Scientist: How does a nanobody grip a site made mostly of strands and loops, where greasy side chains lie among polar and charged ones? The target is a heavy metal transporter from the Terrabacteria group, possibly just one domain of it.

Target: MRKIARIENLDCAVCAAKLEKAISDIAGVNAASLNFISQRLSLDINDAEYASAVEKIHKVAKKLEPDCVIKGL

Starting nanobody: QVQLQESGGGLVQAGGSLRLSCAASGNIFRIEAMGWYRQAPGKERELVAGITSDGRTKYADSVKGRFTISRDNAKNTVYLQMNSLKPEDTAVYYCAVEAEPPGNPFLIYSYWGQGTQVTVSS

Modelled complex:
Amino acid sequence: MRKIARIENLDCAVCAAKLEKAISDIAGVNAASLNFISQRLSLDINDAEYASAVEKIHKVAKKLEPDCVIKGL
Amino acid sequence: QVQLQESGGGLVQAGGSLRLSCAASGNIFRIEAMGWYRQAPGKERELVAGITSDGRTKYADSVKGRFTISRDNAKNTVYLQMNSLKPEDTAVYYCAVEAEPPGNPFLIYSYWGQGTQVTVSS
């Protein structure tokens, strides 16, 4: 399953790179690309693990970047 | 292949101005965003300014009011007008492009220029 989300309130490029890596390491996430200037998060998620992966994505984002908001998942 | 051609760097006195240009060419389907990063010795690379395909802009706090980003979509070119330059603006400036390649438009890749030196003397 391919999803395109938007990330708001993410103001640090180094932080974006760390968040991208953390998301790409989540079980069920086959690929993740976080484009800092575009504020775009592109995801390829295993269909069977989609709900679990989305929950973990939000948890990781809240832990690393408490103020950021991911829309479109 | 994607090529980024940067120009406009150099040495300038404090208070002066420079205009950076970066033209993107090659195997690109669609450009989603363009921008400029900089890196001074011993520091992490930071975003200076970015502009999206729909015209939204973003600036580092340290350059707001002094730097202006713009793009020419017909030429796939991004510009950075740098006014009121300070010695702390001294860095290598890198053009960055976020673009879809032909054939796999789902993931947007980041492409980088070789960098151009900007040196601001006091």
């Amino acid at each position: 399953m391919r999803k395109i989300a938007r990330i708001e309130n993410l103001d640090c490029a180094v932080c974006a790179a760390k968040l991208e890596k953390a998301i790409s390491d989540i079980a069920g996430v086959n690929a993740a690309s976080l484009n800092f200037i575009s504020q775009r998060l592109s995801l390829d998620i295993n269909d069977a693990e989609y709900a679990s992966a989305v929950e973990k994505i939000h948890k990781v984002a809240k832990k690393l970047e408490p103020d950021c908001v991911i829309k479109g998942l | 292949q994607v090529q980024l051609q940067e120009s406009g760097g150099g040495l300038v006195q404090a208070g002066g101005s420079l205009r950076l240009s970066c033209a993107a060419s090659g195997n690109i389907f669609r450009i989603e965003a363009m921008g400029w990063y900089r890196q001074a010795p011993g520091k992490e690379r930071e975003l200076v300014a970015g502009i999206t395909s729909d015209g939204r802009t973003k600036y580092a706090d340290s350059v707001k009011g002094r730097f202006t980003i713009s793009r020419d979509n017909a030429k796939n070119t991004v510009y950075l007008q740098m006014n009121s330059l300070k010695p702390e603006d001294t860095a290598v400036y890198y053009c960055a492009v976020e673009a879809e390649p032909p054939g796999n438009p789902f993931l947007i890749y980041s492409y980088w220029g070789q960098g151009t030196q900007v040196t601001v003397s006091s």

Colleague: Every structure and outcome we discuss is computed, not measured. Residues are numbered sequentially along each chain, without an antibody numbering scheme.

Scientist: The first trial is E100L. The binder's Glu100, in CDR3, grazes the target's Arg40. Does this swap gain affinity?

Colleague: No, predicted affinity is about unchanged, so we keep the starting design. Leucine finds no lasting contact, while the binder's Glu32 forms a salt bridge with Arg40, perhaps compensating.

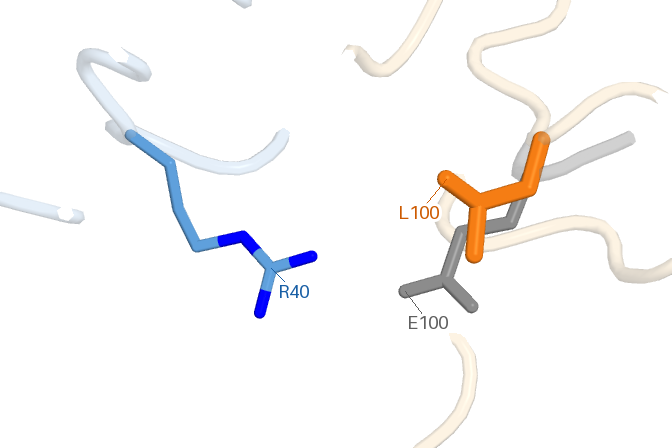
E100L beside target Arg40, with the old side chain gray, the new one orange and the target's residues blue. Only one of the repeated predictions is pictured each time, with dashes for its possible hydrogen bonds; the description keeps to bonds found in a majority of the models.

Scientist: Next is A33E + I108V. Ala33, in CDR1, rests on the target's Ile37. Ile108, in CDR3, lies against target Asn35 and Arg40, its backbone hydrogen-bonding to Ser33 and Asn35. Does this variant bind more poorly?

Colleague: Yes, much more poorly in the prediction, with no reliable pose. A charge beside greasy Ile37 may be costly, but either swap could be responsible.

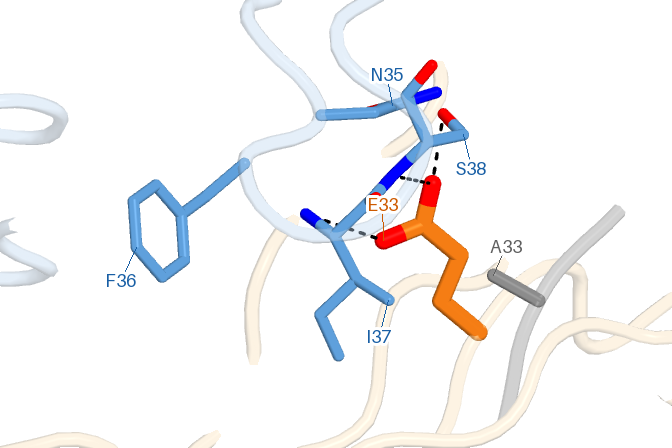
A33E with target Asn35, Phe36, Ile37 and Ser38.

Scientist: How does P101L look? Pro101, in CDR3, makes no persistent contact with the target.

Colleague: Unremarkable, with modelled binding much the same, so it isn't kept. Leucine doesn't engage the target either.

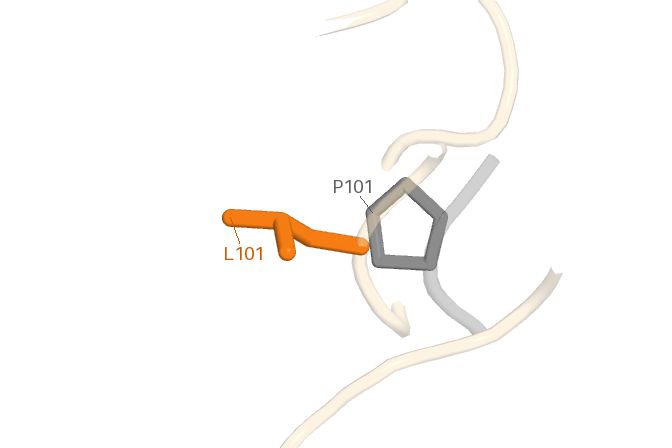
P101L, with no target residue near enough to draw.

Scientist: Is L107F + I108P an improvement? In CDR3, Leu107 touches the target's Ser42, and Ile108 sits on target Asn35 and Arg40.

Colleague: Yes, a predicted improvement, and it becomes the running best. Phe107 spreads across the target's Ala31, Ser33, Ser42 and Leu43, while Pro108 keeps isoleucine's contacts. Binder Glu32 pairs with Arg40, and binder Phe106 adds a backbone hydrogen bond to Ser42. The ring may cover the strands better and proline may stiffen the loop, but their contributions aren't separated.

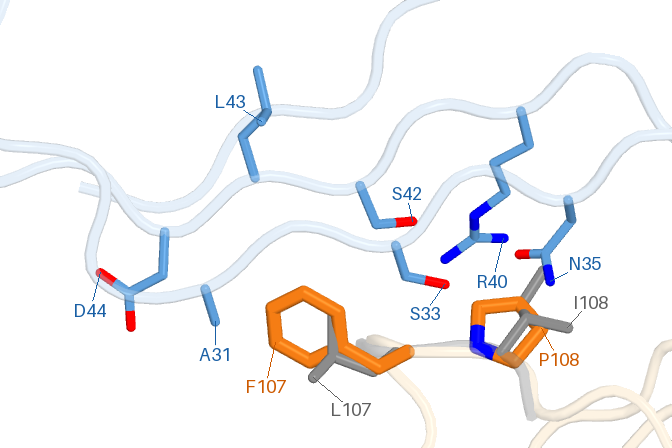
L107F + I108P with target Ala31, Ser33, Asn35, Arg40, Ser42, Leu43 and Asp44.

Scientist: Phe106, in CDR3, lies across the target's Arg2, Lys3, Ile4 and Ser42, with backbone bonds to Arg40 and Ser42. Does F106Y raise affinity?

Colleague: No, computed affinity is similar, and phenylalanine stays. Tyrosine only brushes Ile4 and Ser42, but the binder's Asn104 and Phe107 now reach Arg2, which may offset the loss.

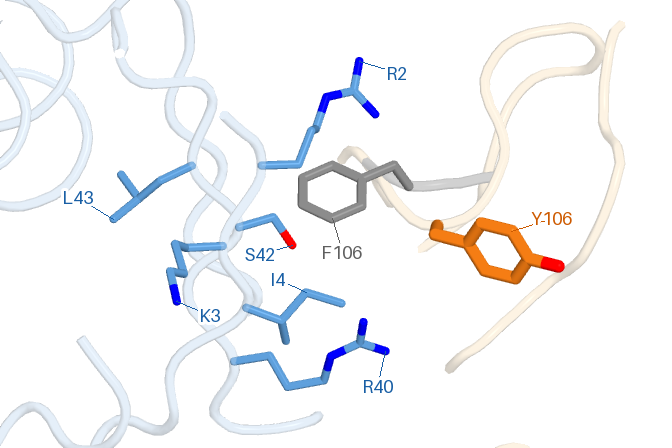
F106Y with target Arg2, Lys3, Ile4, Arg40, Ser42 and Leu43.

Scientist: Met34 and Gly35, in CDR1, both skim the target's Ile37. Would I be right to expect weaker binding from M34V + G35Y?

Colleague: You would: it is predicted to be far weaker, and no convincing complex emerges. Tyrosine may not fit where glycine sat, or losing methionine may disturb the nanobody's core.

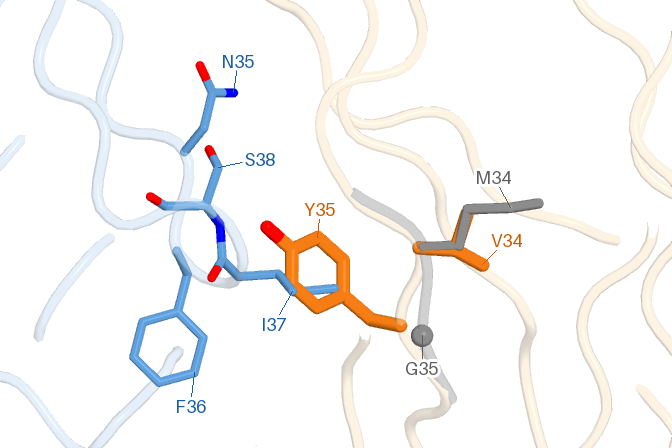
M34V + G35Y laid onto the earlier design's pose, with target Asn35, Phe36, Ile37 and Ser38.

Scientist: What about A33L + F107V? The binder's Ala33 now touches target Ile37 and Ser38, and Phe107 covers the strands around target Ser42.

Colleague: Poor; modelled binding deteriorates sharply and the pose is uncertain. Crowding at binder position 33 and lost coverage at 107 are both plausible.

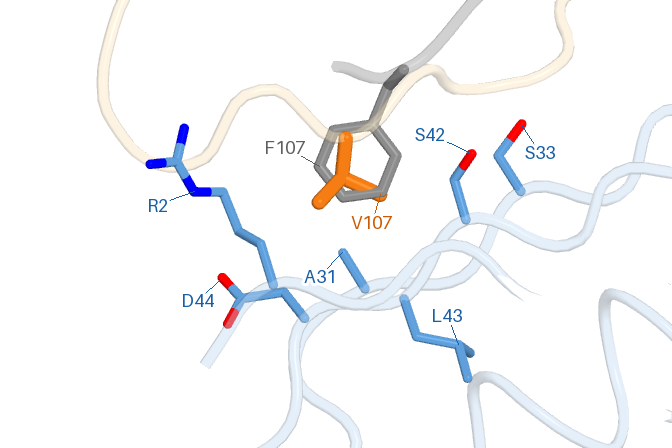
F107V with target Arg2, Ala31, Ser33, Ser42, Leu43 and Asp44.

Scientist: E100L comes up again, and in the running best Glu100 has a salt bridge to the target's Arg40. Is it an improvement here?

Colleague: Yes, the predictions favor it, and it is carried forward. Leucine merely grazes Arg40, and a few neighboring CDR3 contacts disappear, so the contacts don't explain the gain. Binder Glu32 already pairs with Arg40, possibly making a second acid unnecessary. The same swap can fare differently in a different background.

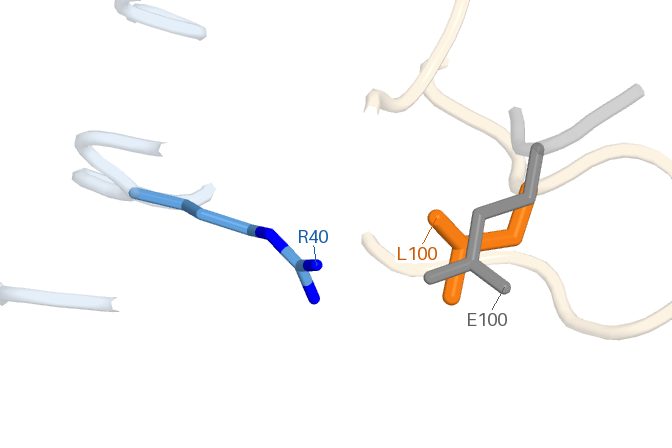
E100L beside target Arg40.

Scientist: Does F107L + P108V gain affinity? Phe107 rests on the target's Ala31, Ser33 and Ser42, and Pro108 on its Asn35 and Arg40.

Colleague: No, predicted affinity drops steeply. Leucine retains only Ser42. Valine keeps proline's contacts and makes backbone bonds to Ser33 and Asn35, yet that isn't enough. Less coverage, a looser loop or both could be the cause.

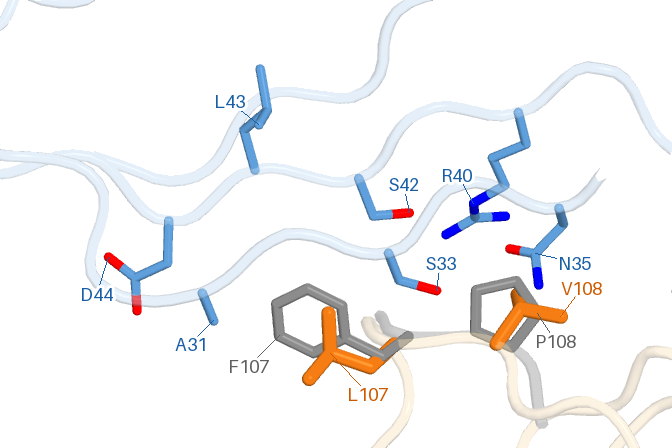
F107L + P108V with target Ala31, Ser33, Asn35, Arg40, Ser42, Leu43 and Asp44.

Scientist: A33W changes only the alanine beside the target's Ile37 and Ser38. Does it bind less well than the running best?

Colleague: Far less well, as computed, with no dependable placement. This suggests there is little room against that target loop, which also fits the earlier variants with glutamate or leucine here.

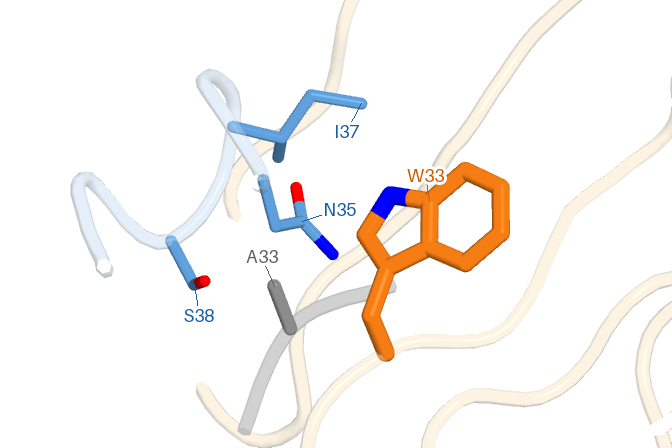
A33W with target Asn35, Ile37 and Ser38.

Scientist: How does R56D + E98L look? Arg56, in CDR2, hydrogen-bonds to the target's Gln39, near its like-charged Arg6. Glu98, in CDR3, touches target Asn35 and Ile37, and hydrogen-bonds to the backbone of Phe36, Ile37 and Ser38 and to Ser38's side chain.

Colleague: Very poor for predicted binding, and the pose is unresolved. Leucine cannot replace the carboxylate's hydrogen bonds, which may outweigh any relief of repulsion near Arg6. Aspartate could also be at fault.

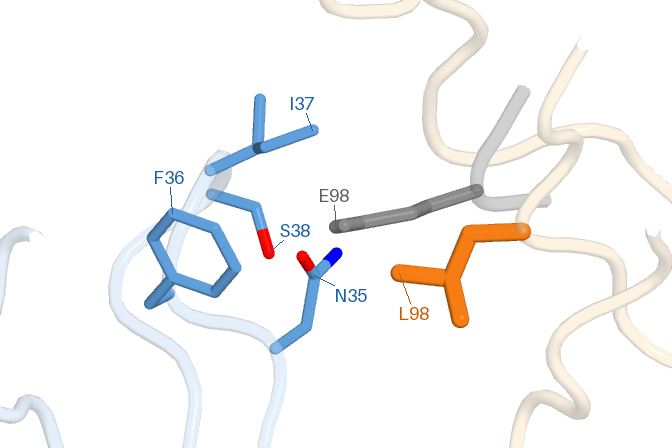
E98L with target Asn35, Phe36, Ile37 and Ser38.

Scientist: Asn104, in CDR3, has no regular partner on the target. Does N104D improve binding?

Colleague: Yes, modelled binding improves, and this is now the running best. Aspartate forms a salt bridge with the target's Arg2. Its shape is nearly asparagine's, so the charge probably accounts for the gain.

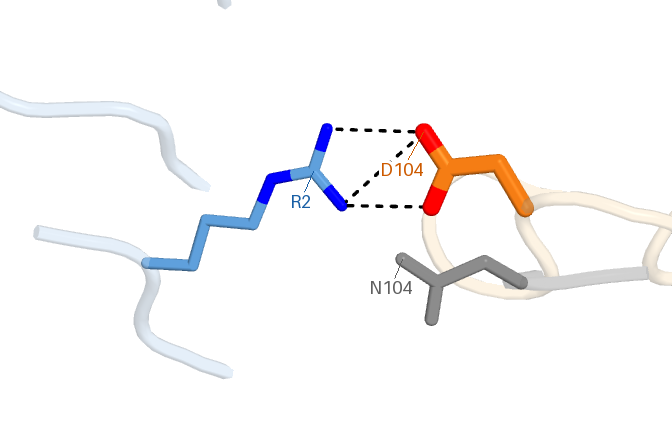
N104D beside target Arg2.

Scientist: The binder's Phe106 spans target Arg2, Lys3, Ile4, Ser42 and Leu43, with a backbone bond to Arg40. Is F106V a gain in affinity?

Colleague: No, a large predicted loss. Valine holds on to Arg2 alone. Since tyrosine was tolerated, this spot seems to need a large side chain, plausibly an aromatic one.

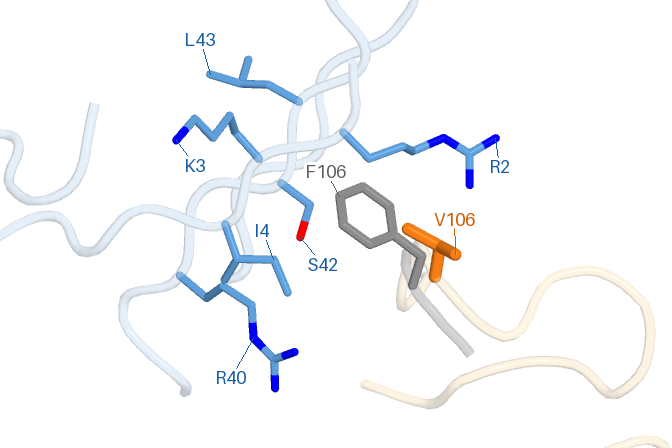
F106V with target Arg2, Lys3, Ile4, Arg40, Ser42 and Leu43.

Scientist: Pro108 sits against the target's Asn35 and Arg40. Should I expect P108E to weaken binding?

Colleague: Yes, greatly, according to the prediction. Glutamate keeps those contacts, hydrogen-bonds to target Ser38 and forms a salt bridge with Arg40, but binder Glu32 loses its own. The new bridge may just displace the old one while the loop gives up proline's rigidity.

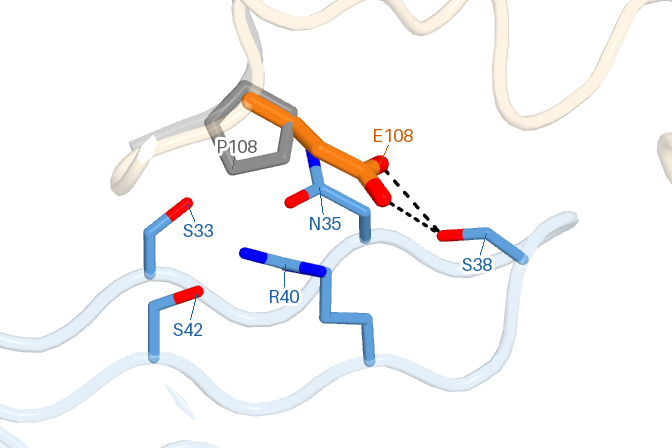
P108E with target Ser33, Asn35, Ser38, Arg40 and Ser42.

Scientist: How about E98Y + F107G? Glu98 hydrogen-bonds to the target's Phe36–Ser38 loop, and Phe107 covers its Ala31, Ser33 and Ser42.

Colleague: Poor; computed binding falls a long way, without a trustworthy pose. The carboxylate and the phenyl ring go together, so either loss could explain it.

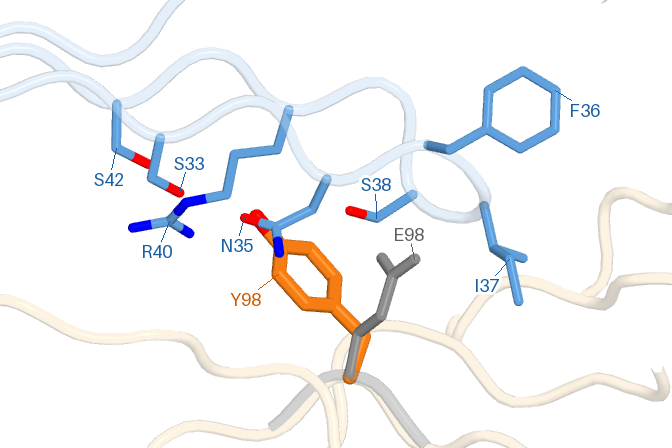
E98Y laid onto the earlier design's pose, with target Asn35, Phe36, Ile37, Ser38 and nearby residues.

Scientist: Glu32, in CDR1, forms a salt bridge with the target's Arg40. Is E32D an improvement?

Colleague: No, a severe regression in predicted binding. Aspartate only brushes target Ser38 and Arg40. It has the same charge but is one carbon shorter, so reach appears to matter.

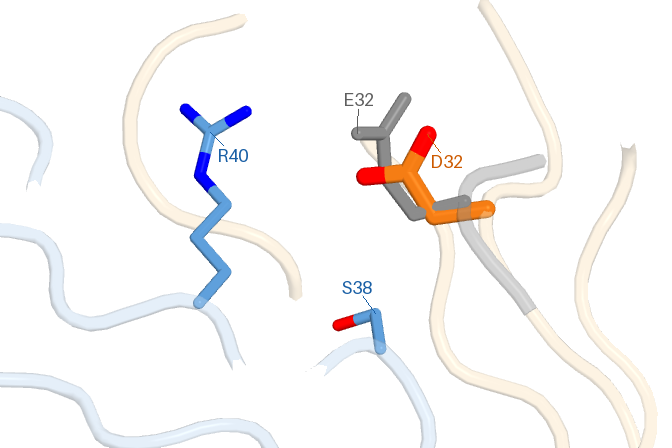
E32D with target Ser38 and Arg40.

Scientist: E32Y + A33N replaces that same partner of Arg40 and the alanine against target Ile37 and Ser38. Does affinity rise?

Colleague: No, expected affinity is far lower, and the binder has no well-defined placement. Tyrosine cannot form the salt bridge and asparagine may crowd the loop, though neither is tested alone.

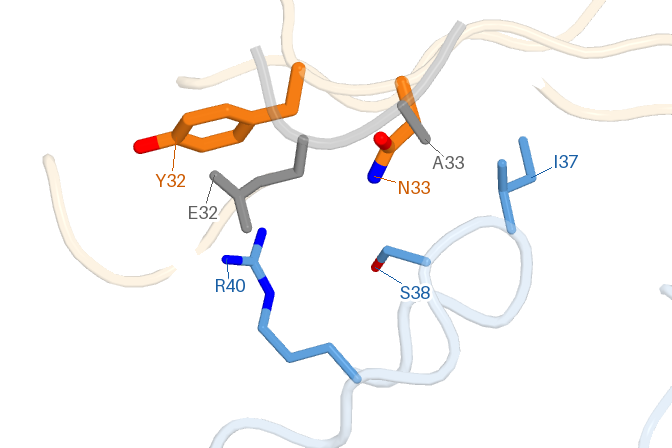
E32Y + A33N with target Ile37, Ser38 and Arg40.

Scientist: Asp104 pairs with the target's Arg2. Is D104T a weaker binder than the running best?

Colleague: Yes, much weaker as modelled. Threonine makes no lasting contact, just as neutral asparagine made none, which supports the importance of negative charge here.

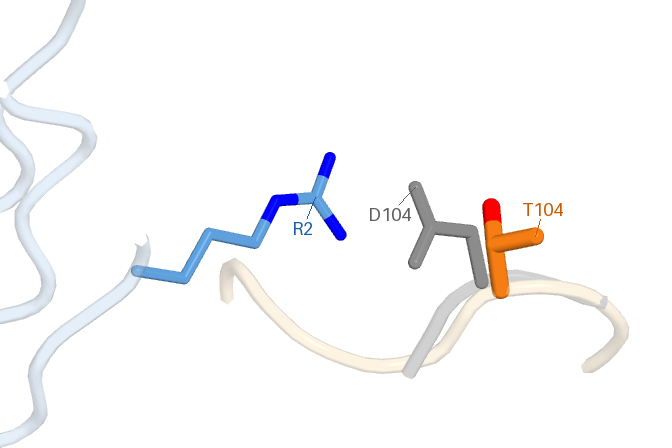
D104T beside target Arg2.

Scientist: How does P108S look, replacing the proline against the target's Asn35 and Arg40?

Colleague: Poor; predicted binding declines heavily. Serine hydrogen-bonds to Asn35, makes backbone bonds to Ser33 and Asn35, and still touches Arg40. Elsewhere, though, the binder's Glu32 loses Arg40, Arg56 loses Gln39 and Phe106 loses Ser42. As with glutamate, extra polar contacts seem not to replace the shape proline gives the loop.

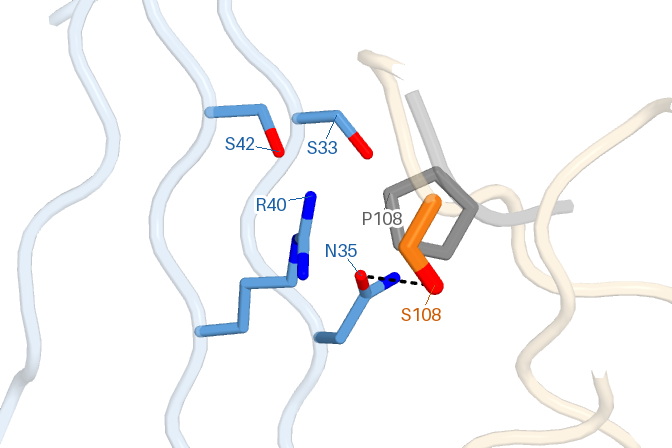
P108S with target Ser33, Asn35, Arg40 and Ser42.

Scientist: Which design is best overall?

Colleague: The one carrying E100L + N104D + L107F + P108 in place of Ile108, all in CDR3. It has a confidently modelled interface and is predicted to bind far better than the start.

Final nanobody: QVQLQESGGGLVQAGGSLRLSCAASGNIFRIEAMGWYRQAPGKERELVAGITSDGRTKYADSVKGRFTISRDNAKNTVYLQMNSLKPEDTAVYYCAVEALPPGDPFFPYSYWGQGTQVTVSS

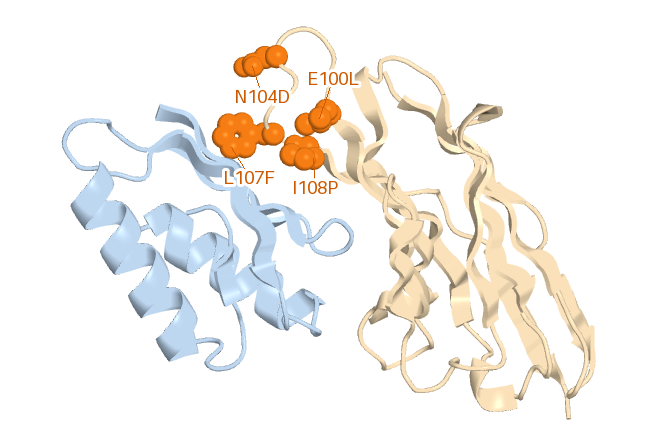
The final complex, with the target pale blue, the binder pale orange and side chains that differ from the start as orange spheres.

Scientist: So what does this target want from a binder?

Colleague: The predictions favor aromatic cover over its strands, from the binder's Phe106, where tyrosine is tolerated, and probably Phe107, followed by Pro108. They favor acids that reach its arginines: Glu32 for Arg40 and Asp104 for Arg2. With those rings and Glu32 in place, leucine does better than another acid at binder position 100.

The target's Phe36–Ser38 loop is held by the binder's small Ala33, greasy framework Leu47 and hydrogen-bonding Glu98, while Arg56 and Lys58 bond to target Gln39 and the backbone of Leu10. Of these, only Ala33 is tested alone.

The predictions argue against bulk at binder position 33, shrinking the rings, shortening Glu32, neutralizing Asp104, or trading Pro108 for a polar residue, even one that adds contacts.